Questions put to a nanobody against a PepSY-domain protein

The target is the peptidase propeptide and YPEB domain-containing protein from Aquificota, possibly one domain of it: MLFQKSFWLNLVLLVGFSFSCPASISIEDAIRIAKPYVGEVIHSSKGQSKKTGECYYRVRGTEGTALIDAKDGKLIRFYRSR

The binder is a nanobody, and its starting sequence is: EVQLVESGGGLVQPGGSLRLSCTASGMIFNIISMGWYRQAPGNQRELAATIYSRGLTIYADSVKGRFTISRDKNTVYLQMNSLKPEDTAVYYCHLQIIRRNGEYEDYWGQGTQVTVSS

Modelled complex:
Amino acid sequence: MLFQKSFWLNLVLLVGFSFSCPASISIEDAIRIAKPYVGEVIHSSKGQSKKTGECYYRVRGTEGTALIDAKDGKLIRFYRSR
Amino acid sequence: EVQLVESGGGLVQPGGSLRLSCTASGMIFNIISMGWYRQAPGNQRELAATIYSRGLTIYADSVKGRFTISRDKNTVYLQMNSLKPEDTAVYYCHLQIIRRNGEYEDYWGQGTQVTVSS
């Protein structure tokens, strides 16, 4: 059997169970959703909740930071800048 | 005190059309979005379509080209064309607002059944 090492390594690699967080919206959509609330966008990134595994976009702007659910575009959290 | 009143669900044959409507009433400040989620038996509630206060629309891939969301003031509509059995679900109106104190709230309708069957 050609996979004796690969048998063990394939199970360890977990390639067959790769988690990719579900995302139905793009970062561009998240920025458009967040812009009226965060102002001019400074930084945006994709994150994943360690607790639930769910993806979100973090959009930081001049007026605050918004977390946007990557699956449905809902506002999850908003922090206003001082 | 915020209420969502849905209408327009029903039974329709494959290929048919339905139009859902939902009116939000009560003390409503600064709408972020209005939209429609759906839940088939045994499944999680999922987005079908949403429209944001500035007119951006977002659709689930499974409904793109067949469903059209629109909004007139506090009423949101979902035009559902070319309906398939897979569209069978309870459809929930969703409203997200931002309150005067900066907090945001989600409101849900009671749901309206859409059944697509021969």
């Amino acid at each position: 059997m050609l996979f004796q090492k690969s048998f063990w390594l394939n199970l360890v690699l977990l390639v067959g169970f790769s988690f990719s967080c579900p995302a139905s919206i793009s970062i561009e959509d998240a920025i458009r959703i967040a812009k009226p609330y965060v102002g001019e966008v400074i930084h945006s990134s994709k994150g994943q909740s360690k607790k639930t595994g769910e993806c979100y976009y973090r959009v930081r702007g001049t007026e605050g930071t918004a977390l946007i659910d990557a699956k449905d575009g809902k506002l999850i959290r908003f922090y206003r800048s001082r | 005190e915020v209420q969502l009143v849905e209408s327009g669900g029903g039974l329709v044959q494959p290929g048919g059309s339905l139009r859902l409507s939902c009116t939000a009433s009560g003390m409503i400040f600064n709408i972020i979005s209005m939209g429609w989620y759906r839940q088939a038996p045994g499944n999680q509630r999922e987005l079908a379509a949403t429209i944001y206060s500035r007119g951006l629309t977002i659709y689930a891939d499974s409904v793109k080209g067949r469903f059209t969301i629109s909004r007139d003031k506090n009423t949101v509509y979902l035009q559902m064309n070319s309906l398939k059995p897979e569209d069978t679900a309870v459809y929930y109106c969703h409203l997200q607002i931002i309150r005067r104190n900066g907090e945001y709230e989600d409101y849900w309708g009671q749901g309206t059944q859409v059944t697509v069957s021969s």

Residues are numbered sequentially along each chain as shown, not by an antibody scheme. Every structure here is modelled, and effects on binding are judged in silico from a model's view of the interface, not measured.

Where does the starting nanobody sit? In the model it covers a target helix, touching Asp29, Arg32, Ile33, Pro36 and Tyr37, and the nearby loop of Asp72, Gly73, Lys74 and Leu75, which leads into a strand with Ile76 and Arg77. Ile25 lies at the edge. The site mixes greasy patches with charges of both signs. CDR2 lies mainly along the helix, while CDR3 follows the loop and strand.

1. What if the binder takes Ile32Met in CDR1, Ile58Pro in CDR2 and Asp106Glu in CDR3? Ile32 packs against the target's Tyr37 and Leu75, Ile58 against Ile25 and Asp29, and Asp106 only grazes Lys74. The triple mutant comes out far behind in the prediction, so the starting design remains the working design. The model finds no placement it trusts, leaving no new contacts to read. Proline, smaller and stiffer than isoleucine, may fit poorly at 58, but the trio hides each share.

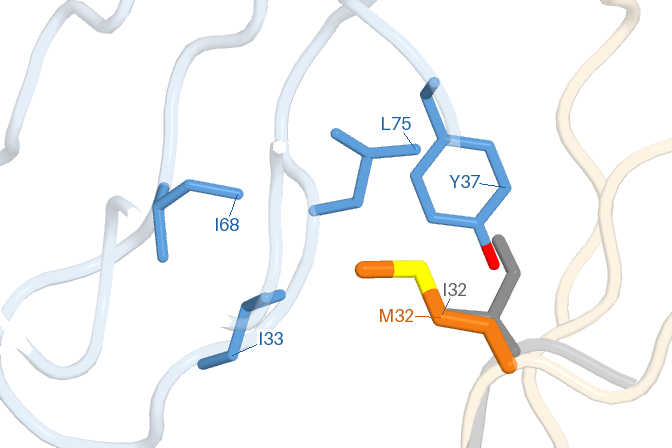
Close-up of Ile32Met with target residues Ile33, Tyr37, Ile68 and Leu75; old side chain gray, new one orange, target blue. The close-ups each come from a single predicted structure, whose polar contacts are dashed; the text follows the consensus of the predictions, so the two can differ.

2. Can CDR2 take Thr50Ser together with Ile58Met? Thr50 has no steady contact with the target, and Ile58 packs on Ile25 and Asp29. In the prediction this pair comes out level with the working design, and it is not carried forward. Ser50 now brushes Asp72, while Met58 keeps both of the old contacts and adds Ile33. Methionine is also greasy and similar in bulk, which probably explains why so little changes.

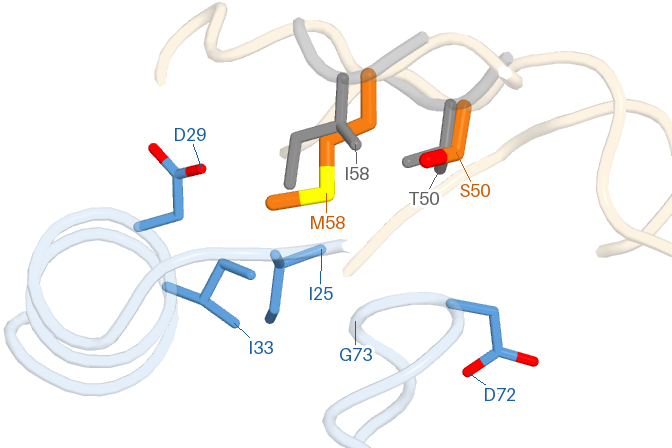
Close-up of Thr50Ser and Ile58Met with target residues Ile25, Asp29, Ile33, Asp72 and Gly73.

3. What do Tyr52Leu, Ile58Leu and Asp106Tyr do together? Tyr52, in CDR2, packs on the target's Ile33 and hydrogen-bonds to the backbone of Gly73. Ile58 covers Ile25 and Asp29, and Asp106 sits lightly by Lys74. Predicted binding comes out far behind, and the working design stands. No reliable pose emerges. Leucine's side chain cannot form a hydrogen bond, so losing Tyr52's link to Gly73 may contribute, though three changes are entangled here.

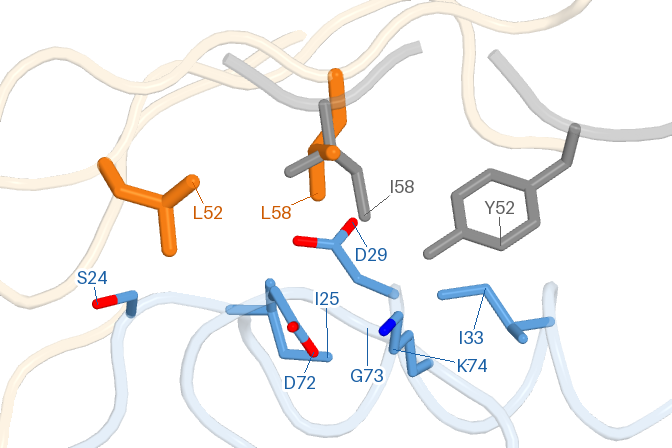
Close-up of Tyr52Leu and Ile58Leu with target residues Ser24, Ile25, Asp29, Ile33, Asp72, Gly73 and Lys74.

4. How does the nanobody respond to Ile32Val with Ile98Ser? Both isoleucines pack on the target's Tyr37, and Ile32 also reaches Leu75. The pair falls far behind in the prediction and is dropped. The model cannot settle the complex with confidence. Serine is small and polar, a likely poor replacement for a greasy side chain against Tyr37, but valine's part cannot be separated.

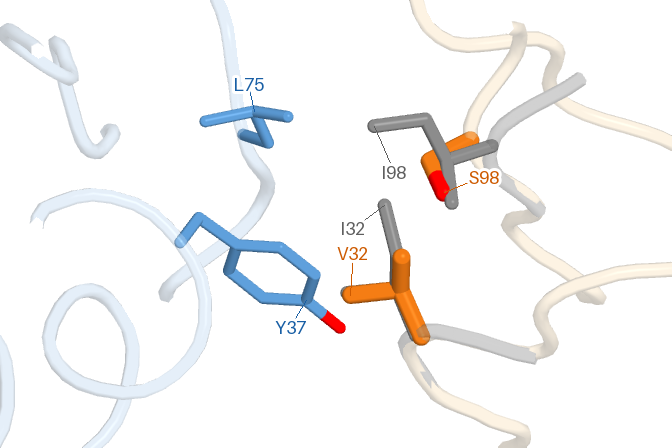
Close-up of Ile32Val and Ile98Ser, laid onto the earlier design's pose, with target residues Tyr37 and Leu75.

5. And if Ile32Val is joined by Tyr52Arg and Ile98Pro? The original residues hold Tyr37 and Leu75 from CDR1, Ile33 and the Gly73 backbone from CDR2, and Tyr37 again from CDR3. Far behind is where this trio comes out in the prediction, so nothing is kept. Again there is no dependable pose. Arginine brings charge where an aromatic ring had packed on Ile33, a plausible cost, but the result belongs to all three mutations.

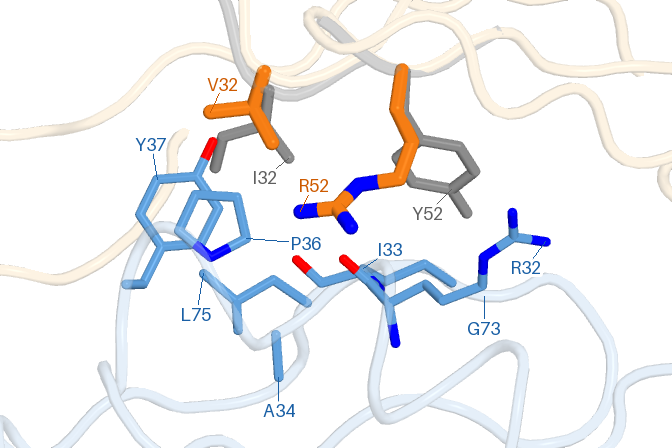
Close-up of Ile32Val and Tyr52Arg, laid onto the earlier design's pose, with target residues Arg32, Ile33, Ala34, Pro36, Tyr37, Gly73 and Leu75.

6. What follows from Ile31Leu, Ile58Met and Tyr104Asp? Ile31 merely skims the target's Tyr37, and Ile58 packs on Ile25 and Asp29. Tyr104, in CDR3, packs on Leu75, Ile76 and Arg77 and hydrogen-bonds to the backbone of Ile76. The combination comes out far behind in the prediction, and the working design is unchanged. Its interface is left unresolved. A charged aspartate beside greasy Leu75 and Ile76 is a reasonable suspect, not a proven one.

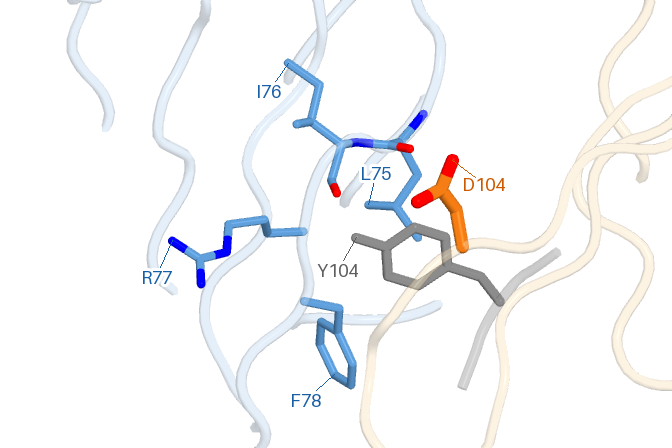
Close-up of Tyr104Asp, laid onto the earlier design's pose, with target residues Leu75, Ile76, Arg77 and Phe78.

7. What happens with Thr50Arg in CDR2 and Asn101Ser in CDR3? Neither original residue makes steady contact with the target. This step comes out ahead in the prediction, and both mutations enter the working design. Arg50 hydrogen-bonds to the backbone of Asp72 and packs on Lys74, while Ser101 still touches nothing steadily. Elsewhere, Asp106 gains a salt bridge with Lys74, Gln96 shifts its packing from Leu75 to Lys74, and Tyr104 loses its bond to Ile76. Arginine's long, polar side chain may help by reaching the loop, though the pair was judged together.

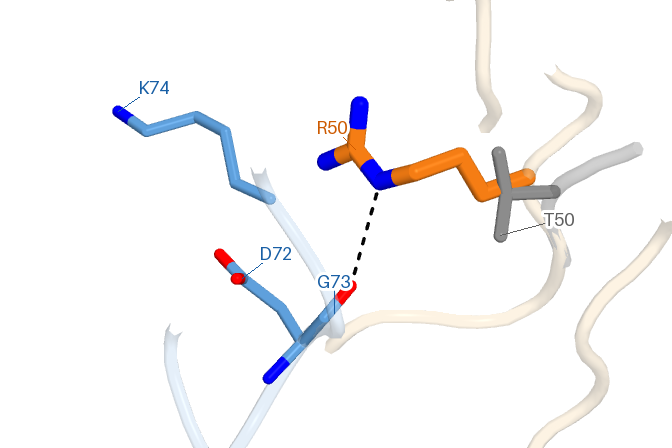
Close-up of Thr50Arg with target residues Asp72, Gly73 and Lys74.

8. Does Ile58Tyr suit the edge of the helix? In the current working design, Ile58 packs on the target's Asp29 and Ile33. Alone, this mutation comes out behind in the prediction and is not kept. Tyr58 hydrogen-bonds to the backbone of Ser24 and packs on Ile25 and Asp29, but no longer on Ile33. The bulkier, more polar side chain probably trades away useful greasy contact.

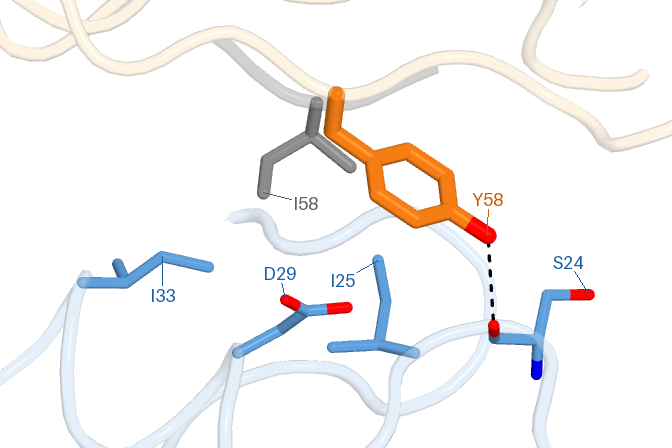
Close-up of Ile58Tyr with target residues Ser24, Ile25, Asp29 and Ile33.

9. Could Leu56Arg work in the middle of CDR2? Leu56 packs on the target's Arg32 and Ile33. The single change comes out far behind in the prediction, so leucine stays. The model no longer offers a pose worth trusting. Placing a positive charge near Arg32, which is also positive, would be expected to repel.

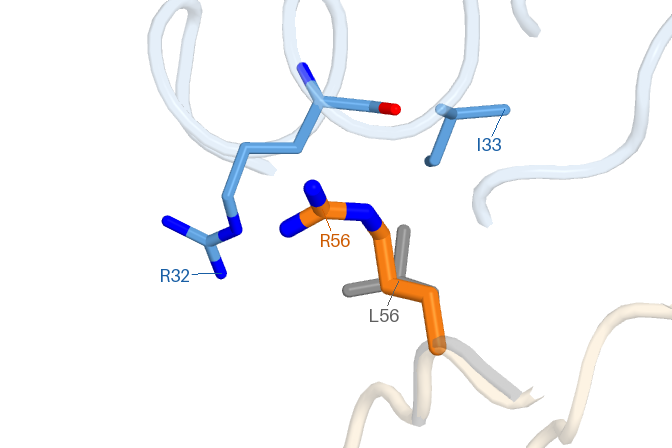
Close-up of Leu56Arg, laid onto the earlier design's pose, with target residues Arg32 and Ile33.

10. What if position 50 changes again, through Arg50Tyr? Arg50 holds the backbone of Asp72 and packs on Lys74. Tyrosine comes out behind in the prediction, and arginine is retained. The binder also adopts a different pose, with Tyr50 packing on the target's Phe19 and Pro22. An aromatic ring suits those greasy residues, which may favor the shift away from the polar loop.

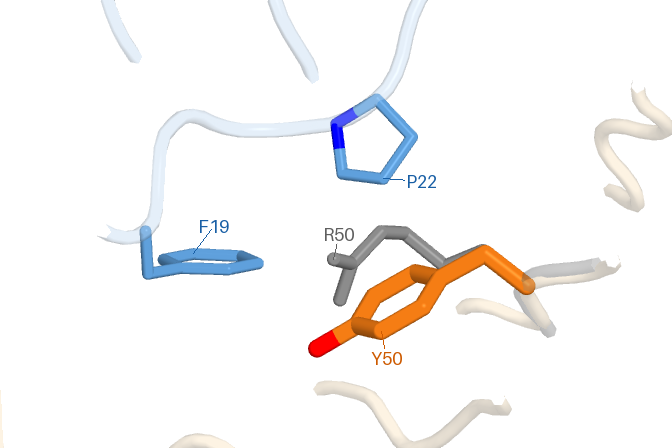
Close-up of Arg50Tyr, with the old binder laid onto the new pose, and target residues Phe19 and Pro22.

11. What do Ile31Leu, Leu56Phe and Asp106Glu bring as a set? Ile31 has no steady contact, Leu56 packs on the target's Arg32 and Ile33, and Asp106 forms a salt bridge with Lys74. The set comes out ahead in the prediction, and all three mutations are carried forward. Phe56 keeps its old contacts and adds Asp29, Leu31 lightly meets Tyr37, and Glu106 preserves the salt bridge. Gln96 regains packing on Leu75, while Ile58 loses Asp29. Phenylalanine's larger surface is one likely benefit, but the credit is shared.

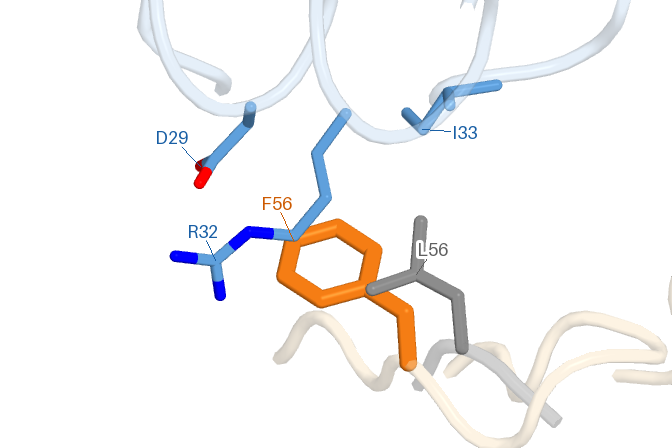
Close-up of Leu56Phe with target residues Asp29, Arg32 and Ile33.

12. Can CDR3 do without its tyrosine, through Tyr104Ala? In the working design Tyr104 packs on the target's Phe78 and hydrogen-bonds to its backbone. The alanine version comes out ahead in the prediction and becomes the working design. Ala104 only skims Leu75 and Ile76, yet Ile98 now packs on Tyr37 and Leu75, and Gly102 forms a backbone-to-backbone hydrogen bond with Phe78. A smaller side chain may give neighboring residues room to settle closer.

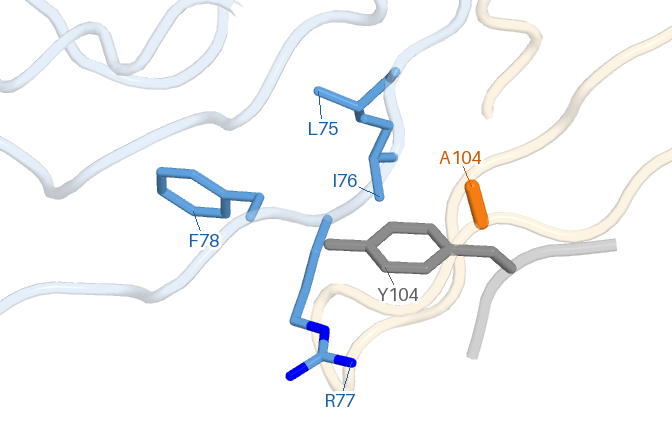
Close-up of Tyr104Ala with target residues Leu75, Ile76, Arg77 and Phe78.

13. How do Tyr52Arg and Ile58Phe fare in this new setting? Tyr52 still packs on the target's Ile33 and hydrogen-bonds to the Gly73 backbone, whereas Ile58 has only slight contact with Ile25, Asp29, Asp72 and Gly73. Together they come out far behind in the prediction and are discarded. No trustworthy arrangement is found. Swapping an aromatic ring for a charged chain beside Ile33 may hurt, but Phe58 could also be responsible.

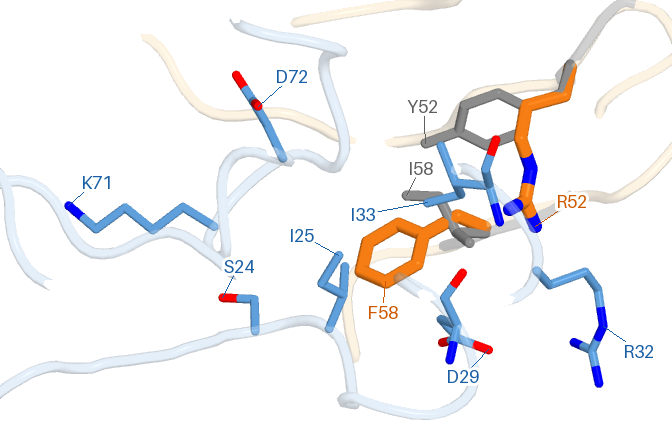
Close-up of Tyr52Arg and Ile58Phe, laid onto the earlier design's pose, with target residues Ser24, Ile25, Asp29, Arg32, Ile33, Lys71 and Asp72.

14. Would a greasy residue serve at 96, through Gln96Ile? Gln96, in CDR3, packs on the target's Leu75 and hydrogen-bonds to its backbone. This lone mutation comes out far behind in the prediction, and glutamine stays. Ile96 packs on Lys74 instead. Ile32 gains Tyr37, Arg50 gains packing on Lys74, and Ser53 hydrogen-bonds to Tyr37, but Ile98 loses Tyr37. Isoleucine's side chain cannot replace the lost hydrogen bond, a probable reason for the drop.

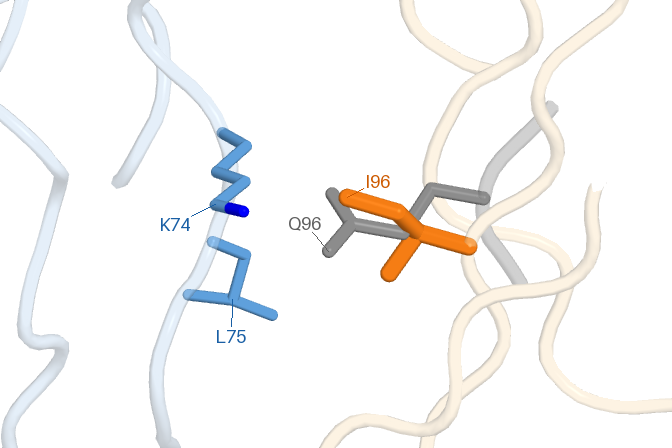
Close-up of Gln96Ile with target residues Lys74 and Leu75.

15. What about Arg54Val, Gln96Asn and Glu103Gln together? Arg54 packs on the target's Pro36, Gln96 holds Leu75 as before, and Glu103 forms a salt bridge with Arg77. The trio comes out behind in the prediction, so the working design holds. Asn96 keeps both contacts with Leu75, but Val54 just skims Arg32 and Pro36, and Gln103 has no steady contact. Ile32 gains Tyr37 and Arg50 packs on Gly73 and Lys74, while Gly102 loses its bond to Phe78. Neutral glutamine cannot form Glu103's salt bridge, which may be part of the cost.

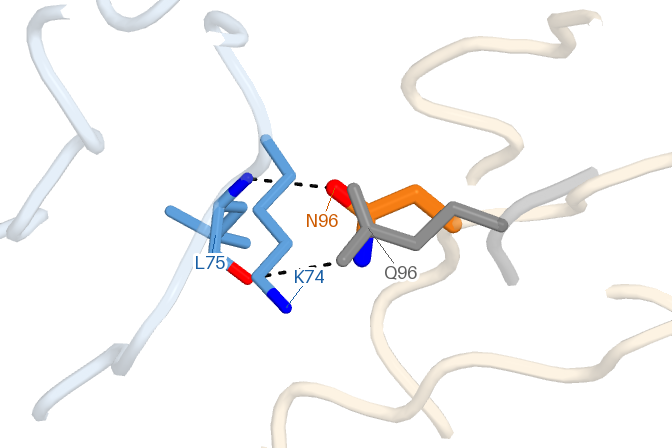
Close-up of Gln96Asn with target residues Lys74 and Leu75.

16. And what of Arg50Leu, Ile58Asn and Arg100Glu? Arg50 hydrogen-bonds to the backbone of the target's Asp72, Ile58 has its slight contacts around Ile25 and Asp72, and Arg100 grazes Arg80. The prediction puts this trio far behind, and none of it is kept. Leu50 only brushes Asp72 and Lys74, Asn58 hydrogen-bonds to the Asp72 backbone, and Glu100 touches nothing steadily. The binder's own Tyr37 gains packing on Lys74, but Ile98 loses the target's Tyr37. Leucine's lack of a polar group at 50 may matter, though the mutations are not separated.

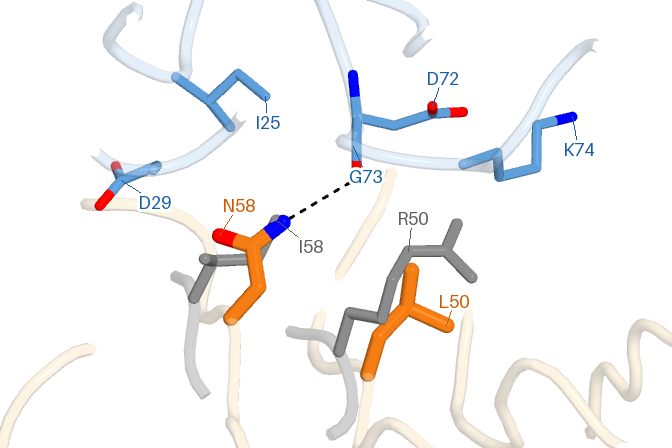
Close-up of Arg50Leu and Ile58Asn with target residues Ile25, Asp29, Asp72, Gly73 and Lys74.

Which design stands at the end? It is the one from step 12, carrying Ile31Leu, Thr50Arg, Leu56Phe, Asn101Ser, Tyr104Ala and Asp106Glu. It comes out far ahead of the starting nanobody in the prediction, with a confidently modelled interface: EVQLVESGGGLVQPGGSLRLSCTASGMIFNLISMGWYRQAPGNQRELAARIYSRGFTIYADSVKGRFTISRDKNTVYLQMNSLKPEDTAVYYCHLQIIRRSGEAEEYWGQGTQVTVSS

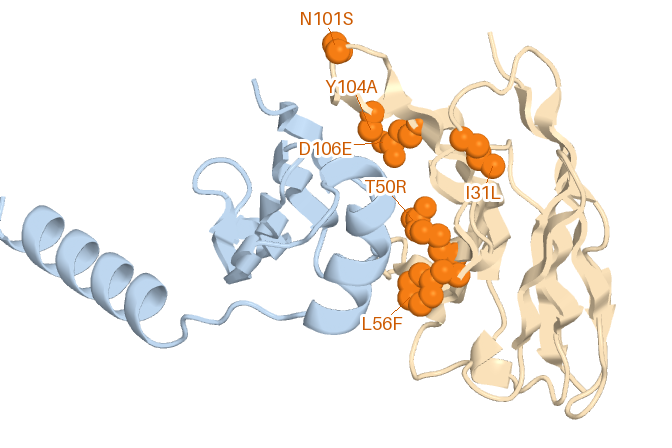
The whole final complex, target pale blue and binder pale orange, with the side chains that differ from the start as orange spheres.

What, then, does this target want from a binder? Along the helix, the predictions favor a greasy side chain at 56, where phenylalanine belongs to a winning set and arginine alone fails badly. They favor keeping Tyr52, which joins Ile33 to the Gly73 backbone; leucine and arginine there appear only in losing combinations. At 58, isoleucine is the safest choice: methionine is tolerated in one pair, and tyrosine alone falls behind.

At the loop, the predictions favor a long, polar arginine at 50 and glutamine at 96, each hydrogen-bonding to the target's backbone. Tyrosine at 50 and isoleucine at 96 each lose ground alone. Acidic residues at 103 and 106 suit the target's Arg77 and Lys74, though neither position was tested by itself. At 104, small alanine is favored over tyrosine, while aspartate appears only in a losing set. Ile32 and Ile98 are best left greasy, with the caution that their replacements were never tried alone.

What should be avoided? Chiefly, positive charge beside Arg32, and side chains at 50 or 96 that give up the polar link to the loop.